# A nanobody against a NifU N-terminal domain protein

The target was a NIF system FeS cluster assembly NifU N-terminal domain-containing protein from the PVC group of bacteria.

Target sequence: MKVRIDEDLFGRMNEPTSSAVLKGICGDEMEFYLVIRDNVIEDIRYYTEGCEDTLACGYAVARMAKGRTVMDALAINPREIIDSQECLSEEGRHCAILAVSTLYRAIADHLLSP

Starting nanobody: QVQLVESGGGLVQAGGSLRLSCAASGSTSGIEIAGWYRQAPGKERELVAAIRLSDGSSYYADSVKGRFTISRDNAKNTVYLQMNSLKPEDTAVYYCAAPDFLSFGLYWGQGTQVTVSS

Modelled complex:
Amino acid sequence: MKVRIDEDLFGRMNEPTSSAVLKGICGDEMEFYLVIRDNVIEDIRYYTEGCEDTLACGYAVARMAKGRTVMDALAINPREIIDSQECLSEEGRHCAILAVSTLYRAIADHLLSP
Amino acid sequence: QVQLVESGGGLVQAGGSLRLSCAASGSTSGIEIAGWYRQAPGKERELVAAIRLSDGSSYYADSVKGRFTISRDNAKNTVYLQMNSLKPEDTAVYYCAAPDFLSFGLYWGQGTQVTVSS
Repeated sequence: MKVRIDEDLFGRMNEPTSSAVLKGICGDEMEFYLVIRDNVIEDIRYYTEGCEDTLACGYAVARMAKGRTVMDALAINPREIIDSQECLSEEGRHCAILAVSTLYRAIADHLLSP
Repeated sequence: QVQLVESGGGLVQAGGSLRLSCAASGSTSGIEIAGWYRQAPGKERELVAAIRLSDGSSYYADSVKGRFTISRDNAKNTVYLQMNSLKPEDTAVYYCAAPDFLSFGLYWGQGTQVTVSS
């Protein structure tokens, strides 16, 4: 059973502080949108039209990142995502990598914008 | 594996300057961003400055803007923090940090003490 999508974290965001979109090797895309204030990720949204594993990984990353400082969020790694999703296959591993990579890129865009 | 080694800390009078260095060794191809953190006794670790190695774009905490400058020398795999107009509240252990975008490790240096006397 895949983790149920949390509508509070799913979706695109107008006027984020930063955002990123990446395409994984399987063709799925992952989008992240961040509101960052005082070095803290105060709000985060993810969007993907990918498979259930990609949706689950996006949610897991968003949940773990919300409320963290930007550099604490950069400590999130795909193994934590895989462990949180129980029974993720080798295929699900690349979804975790895609989700974490997209978060990292969104944070990088924030650090470079000011 | 990436190893980060800081140097350049020390004791300095208020108003003085120090330059910290962070040298990276090992498999650095996944390192795209490096940053400096500091931690004063009894306080949480805080991000001070960060830099994107590809183009030098940089971030500074409000408390250090205008006084600190982060830079890099990619040929030497080294990131620098120039600290000017130092204040006693800048006293902390300063850490270099870099996330690895390929292996997803967050690497930390050993830290270097900066002490600013009044």

Residues are numbered sequentially along each chain, without an antibody scheme. All structures were predicted, and each effect came from comparing modelled interfaces, with nothing measured.

The starting binder sat against a largely helical face of the target. In CDR3, Phe104 lay among the target's Asn77, Pro78, Ile97, Val100 and Tyr104, while the binder's Pro99, Phe101 and Leu106 met the target's Leu74, Tyr104 and Ala75, respectively. In CDR2, Arg52 and Ser57 rested on the target's Leu112, and Tyr59 on its Leu111. CDR1 offered Ile33 to the target's Ala108 and Leu111, and Glu32 for a salt bridge with its Arg105. Framework residues Tyr37 and Leu47 touched the target's Met71 and Asn39, respectively.

Each round began from the parent, the best design up to that point.

## CDR3 and the helical face

In round 1, S57R/F101L was predicted to make the nanobody bind worse. The binder's Ser57 had touched the target's Leu112, and its Phe101 the target's Tyr104. The variant had no reliable pose, so the cost of a longer, charged side chain could not be separated from that of a missing ring.

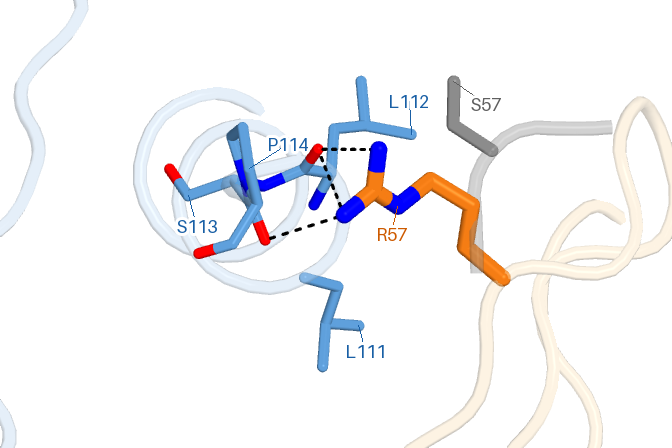
S57R beside the target's Leu111, Leu112, Ser113 and Pro114, with the old side chain gray, the new one orange and target residues blue. These views use one predicted model apiece and draw its polar contacts as dashes; only those that persist from model to model count as bonds in the text.

In round 2, P99V/S103N was expected to enhance engagement, and it became the parent. The binder's Val99 kept proline's contact with the target's Leu74 and also reached its Tyr104, while position 103 made no lasting contact before or after. The binder's Phe101 gained the target's Ala108, although the Glu32 salt bridge disappeared. Fuller nonpolar packing was a plausible cause, but neither replacement was tested alone.

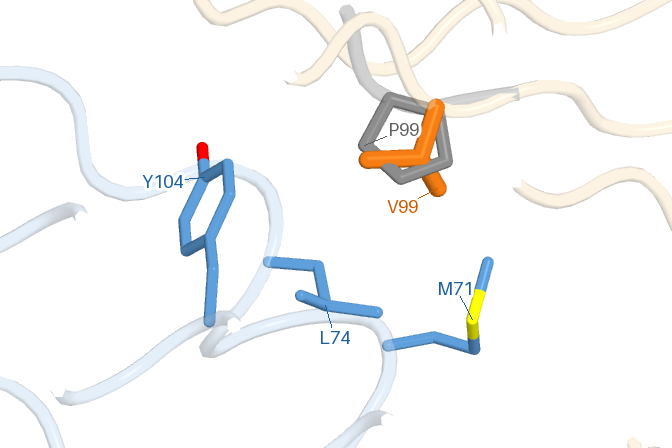
P99V with the target's Met71, Leu74 and Tyr104.

Round 3 tried A97L/F101G, which the prediction placed far below the parent. The binder's Ala97 had only grazed the target's Met71, whereas Phe101 had covered the target's Tyr104 and Ala108. No dependable pose emerged. Glycine may have left that surface bare, or leucine may have crowded the base of CDR3.

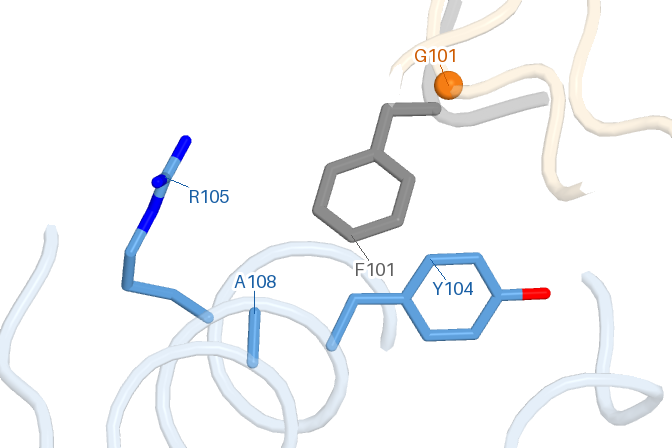
F101G, laid onto the parent's pose, with the target's Tyr104, Arg105 and Ala108.

In round 4, F101L/F104L sharply lowered predicted affinity. The binder's Phe101 had lain on the target's Tyr104 and Ala108, and its Phe104 in the hollow around the target's Pro78, Ile97 and Val100. The variant could not be placed with confidence. Both sites stayed hydrophobic, suggesting that size or ring shape mattered at one or both.

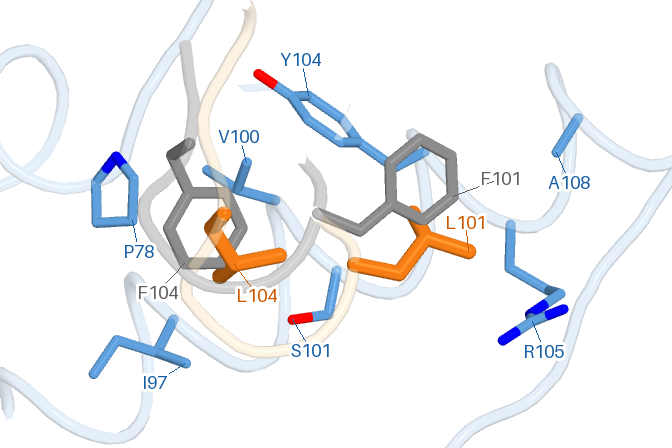
F104L and F101L with the target's Pro78, Ile97, Val100, Tyr104 and Ala108.

Round 5, V99G/L106F, was flagged for a large drop in computed affinity. The binder's Val99 had touched the target's Leu74 and Tyr104, and its Leu106 the target's Ala75. With the new pose uncertain, lost packing and a looser loop at 99, or excess bulk at 106, remained possible explanations.

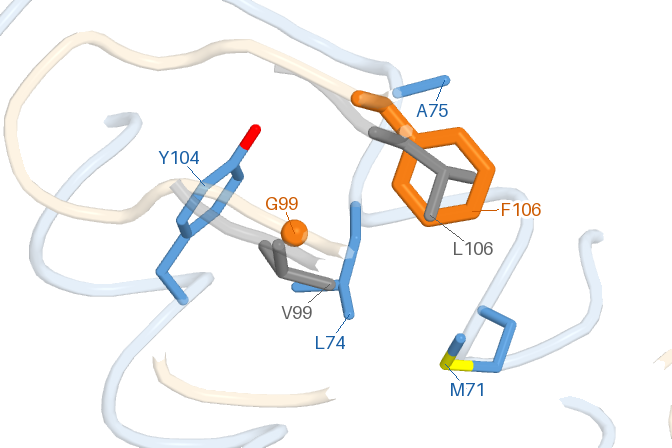
L106F and V99G with the target's Met71, Leu74, Ala75 and Tyr104.

## Charged and aromatic positions in CDR2 and CDR3

After R52F in round 6, modelled binding moved steeply downward. In this parent, the binder's Arg52 formed a salt bridge with the target's Asp109 and lay against its Leu112. The variant found no convincing pose. Phenylalanine could offer a nonpolar surface but no charge, so the lost ion pair was a likely cause.

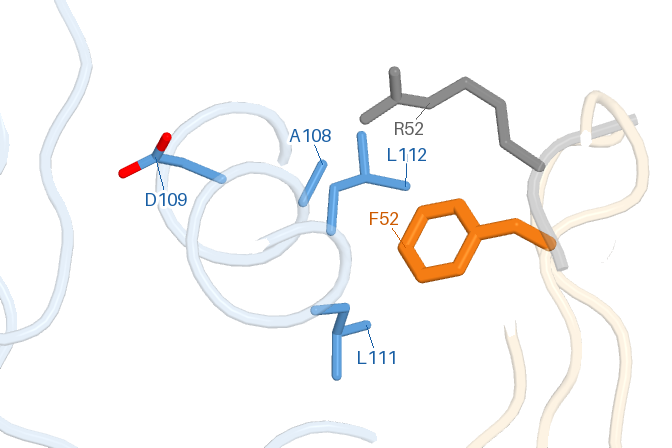
R52F with the target's Ala108, Asp109, Leu111 and Leu112.

In round 7, F104E was predicted to make binding far worse. The binder's ring had nestled among the target's Asn77, Pro78, Ile97, Val100 and Tyr104, and no trustworthy pose remained without it. This single replacement suggested that the mostly nonpolar hollow was a poor place for a carboxylate, which is costly to remove from water.

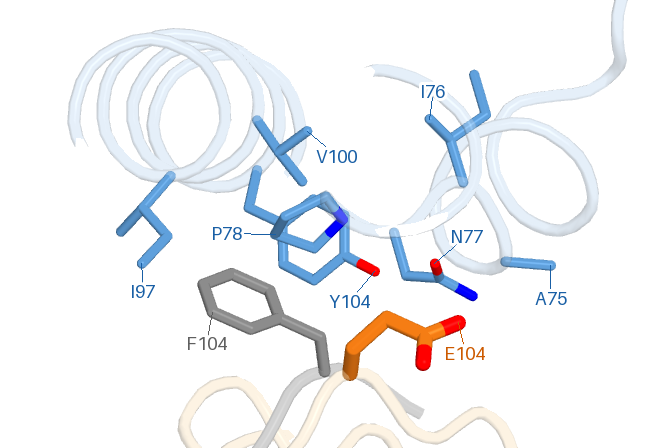
F104E, laid onto the parent's pose, with the target's Asn77, Pro78, Ile97, Val100 and Tyr104.

With S58D/F101D in round 8, engagement was expected to be severely impaired. The binder's Ser58 had only brushed the target's Leu112, while Phe101 had rested on the target's Tyr104 and Ala108. The variant's placement was unresolved. Aspartate seemed ill suited to replace that ring, although the charge at 58 may also have contributed.

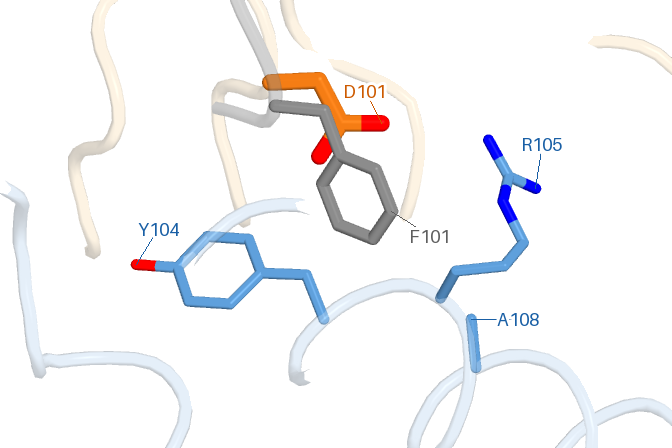
F101D, laid onto the parent's pose, with the target's Tyr104, Arg105 and Ala108.

Round 9 tried Y59F/F101Y, which came out far below the parent in the prediction. The binder's Tyr59 had met the target's Leu111, and its Phe101 the target's Tyr104 and Ala108. One ring lost a hydroxyl and the other gained one, yet no reliable pose survived. The earlier contacts did not explain so large an effect.

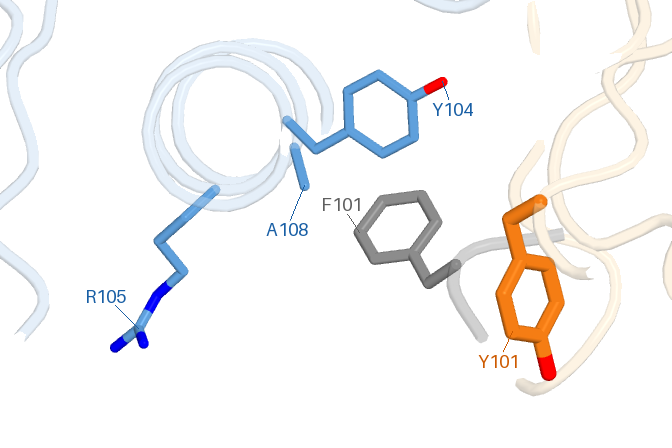
F101Y with the target's Tyr104, Arg105 and Ala108.

## CDR2 and the target's C-terminal loop

In round 10, S58T/L102I raised predicted affinity and was carried forward. The binder's Ser58 had skimmed only the target's Leu112, whereas Thr58 lightly touched its Leu111, Leu112 and Ser113. Binder position 102 had no persistent contact in either form. The β-branched side chains may have steadied their loops, but such faint contacts did not establish a cause.

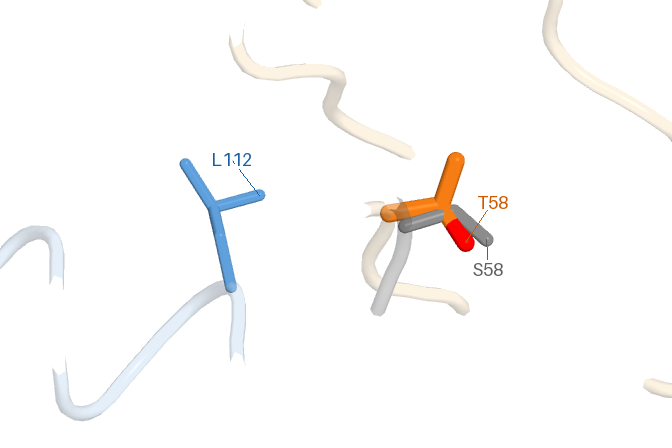
S58T beside the target's Leu112.

Round 11, Y59Q/F101V, registered a large fall in computed affinity. The binder's Tyr59 had leaned on the target's Leu111, and Phe101 now spanned the target's Leu74, Tyr104 and Ala108. The variant had no well-defined pose. Removing both rings probably stripped away nonpolar surface, in unknown shares.

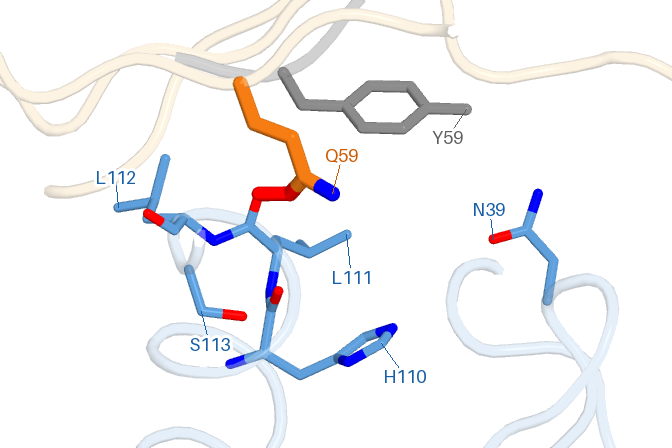
Y59Q with the target's Asn39, His110, Leu111, Leu112 and Ser113.

After Y59M/F104M in round 12, modelled binding dropped far below the parent's. The binder's Met59 still met the target's Leu111. Its Met104 kept the target's Pro78, Val100 and Tyr104 but traded Ile97 for Ser101. The binder's Glu32 salt bridge returned, while its Arg52 lost packing on the target's Ala108 and its Phe101 lost the target's Leu74. Flexible methionines may have filled these sites less snugly than rings.

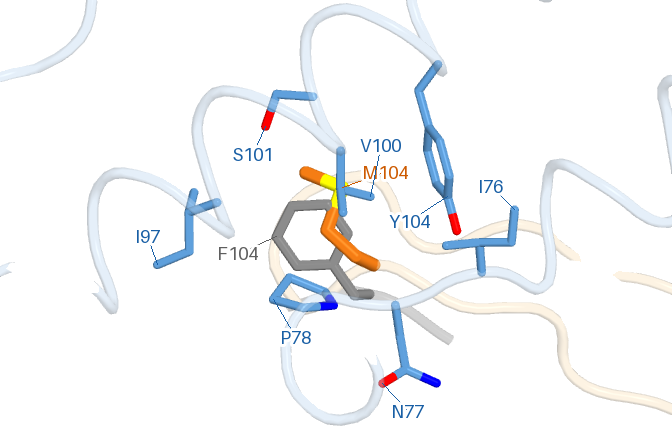
F104M with the target's Pro78, Ile97, Val100, Ser101 and Tyr104.

Round 13 repeated R52F on the newer parent, and binding was again predicted to be far worse. Here the binder's Arg52 had hydrogen-bonded to the backbone of the target's Ala108, besides pairing with its Asp109 and packing against Ala108 and Leu112. Phenylalanine could supply neither polar interaction, which may explain why the pose again became uncertain.

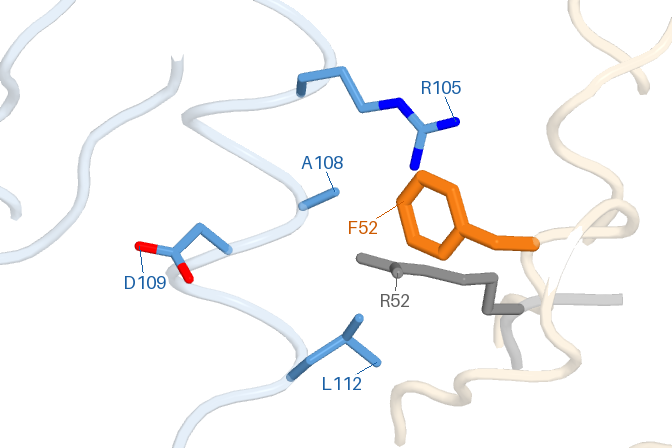
R52F with the target's Arg105, Ala108, Asp109 and Leu112.

With S57R/G105T in round 14, engagement was expected to weaken. The binder's Arg57 touched the target's Leu112 as serine had, and binder position 105 formed no steady contact either way. The binder's Phe104 regained the target's Asn77, but its Arg52 lost both the hydrogen bond and the packing with the target's Ala108, and its Phe101 lost the target's Leu74. Either replacement could have shifted the fit.

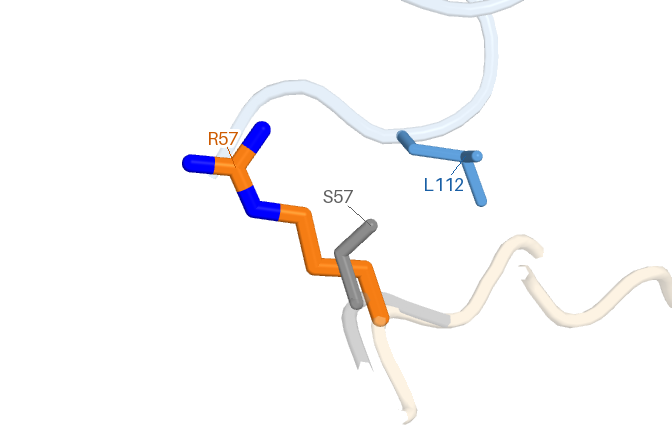
S57R beside the target's Leu112.

## CDR1 and the ends of the binding face

Round 15 tried T28I, which the prediction placed about level with the parent. Neither threonine nor isoleucine held a contact with the target from this CDR1 position, so the added hydrophobic surface apparently had nothing to cover. The parent was retained.

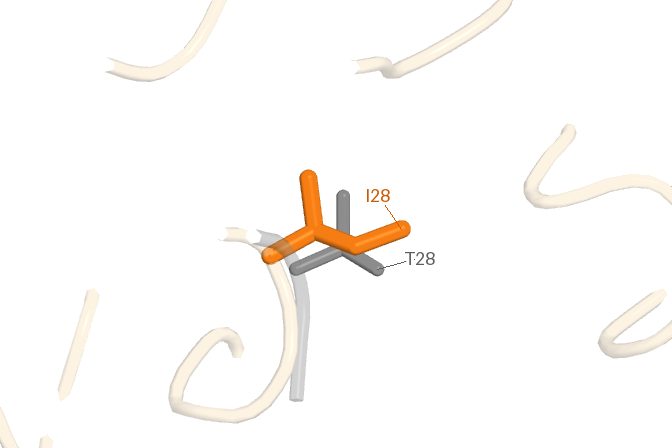
T28I, with no target residue close enough to be drawn.

In round 16, T58D/F104W greatly lowered predicted affinity. The binder's Asp58 brushed only the target's Leu112, giving up threonine's light contacts with Leu111 and Ser113. The binder's Trp104 kept phenylalanine's neighbours and added the target's Asn77, and its Leu106 reached the target's Met71. However, the binder's Arg52 lost packing on the target's Ala108, and its Phe101 lost the target's Leu74. The larger ring or the new charge may have displaced the binder.

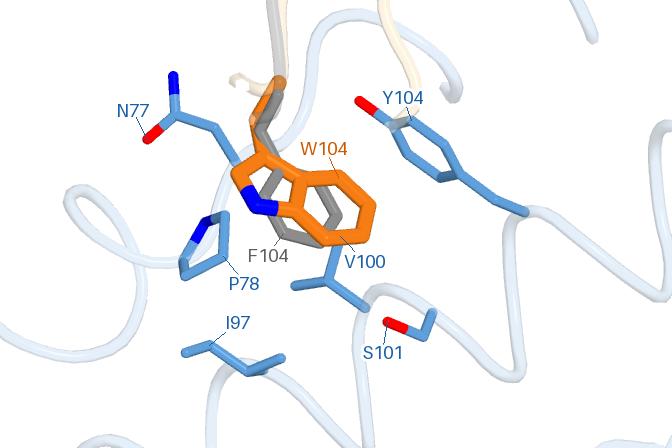
F104W with the target's Asn77, Pro78, Ile97, Val100 and Tyr104.

Round 17, L106K, was flagged for a rise in computed affinity and became the parent. The binder's Leu106 had rested on the target's Ala75, whereas Lys106 hydrogen-bonded to the backbone of the target's Met71. Lysine's long chain can carry an amino group to an exposed carbonyl, and that bond was plausibly worth more than the small nonpolar contact it replaced.

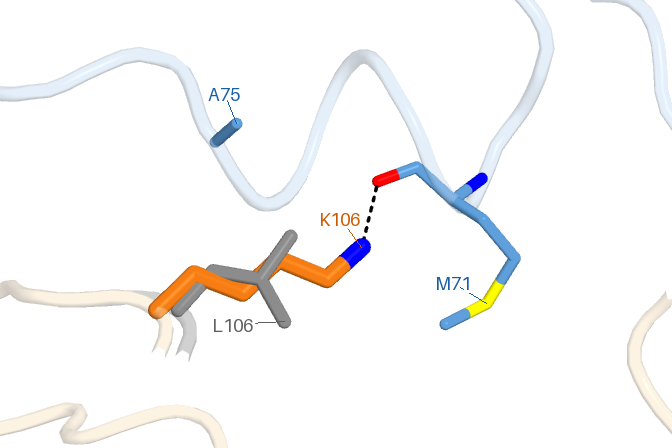
L106K with the target's Met71 and Ala75.

After R52Y in round 18, modelled binding moved sharply downward, with no credible pose. Despite lying near the target's like-charged Arg105, the binder's Arg52 had maintained its interactions with the target's Ala108, Asp109 and Leu112. Tyrosine can donate a hydrogen bond yet fared as poorly as phenylalanine, pointing to a need for arginine's charge or flexible reach.

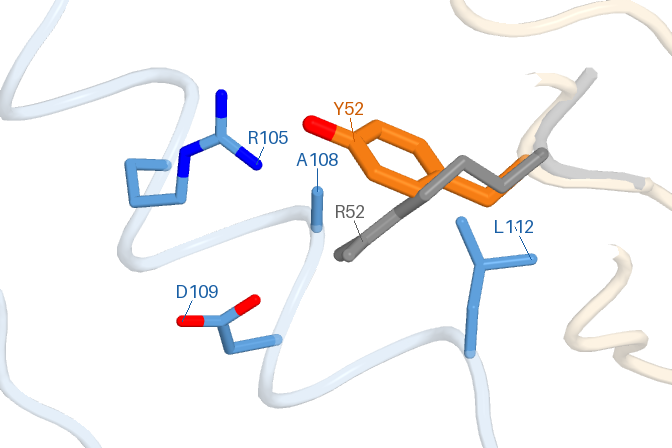
R52Y, laid onto the parent's pose, with the target's Arg105, Ala108, Asp109 and Leu112.

In round 19, S57T was predicted to make binding far worse. The binder's Ser57 had touched the target's Leu112 and Ser113, but Thr57 kept only Leu112. The binder's Thr58 lost a backbone-to-backbone hydrogen bond with the target's Ser113, its Ile33 lost the target's Leu112, and its Leu47 lost the target's Leu111. Extra packing of the binder's Lys106 on the target's Met71 did not compensate. The added methyl group probably disturbed a close fit against the target's C-terminal loop.

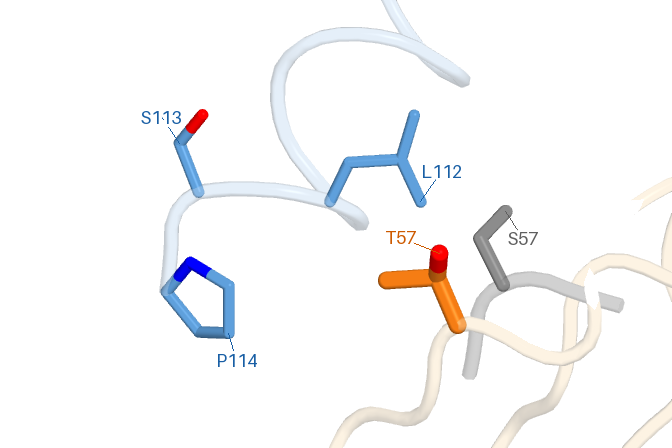
S57T with the target's Leu112, Ser113 and Pro114.

## The resulting complex

The best design was the parent from round 17, carrying S58T/P99V/L102I/S103N/L106K. Its predicted binding was far better than that of the start, and its interface was modelled with moderate confidence.

Final sequence: QVQLVESGGGLVQAGGSLRLSCAASGSTSGIEIAGWYRQAPGKERELVAAIRLSDGSTYYADSVKGRFTISRDNAKNTVYLQMNSLKPEDTAVYYCAAVDFINFGKYWGQGTQVTVSS

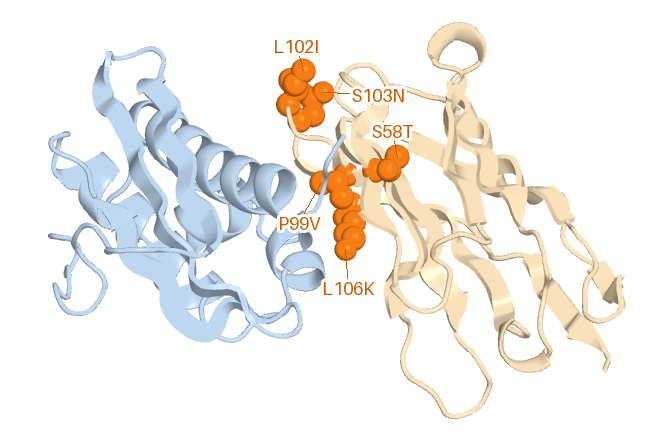
The whole final complex, with the target pale blue, the binder pale orange and side chains that differ from the start as orange spheres.

## What the predictions favor on this target

The predictions favored a nonpolar CDR3 core, with the binder's Phe104 in the hollow formed by the target's Pro78, Ile97, Val100 and Tyr104, its Phe101 across the target's Leu74, Tyr104 and Ala108, and its Val99 on the target's Leu74. Every variant that replaced either phenylalanine fared worse, although only F104E isolated the effect. At the edge of this core, they favored lysine at binder position 106, reaching the backbone of the target's Met71.

In CDR2, they favored Arg52 to pair with the target's Asp109 and bond to its Ala108 backbone, and a small serine at 57 beside the target's Leu112 and Ser113. The binder's Thr58, whose backbone bonded to the target's Ser113, and Tyr59, on the target's Leu111, also belonged to the favored design, though both were varied only in pairs. The binder's Ile33, Tyr37 and Leu47 supplied further packing but were never varied.

The replacements most clearly disfavored were aromatics at binder position 52, a carboxylate at 104 and even slightly more bulk at 57. Paired rounds also cautioned against aspartate at 58 and against giving up the side chains at 59 and 101.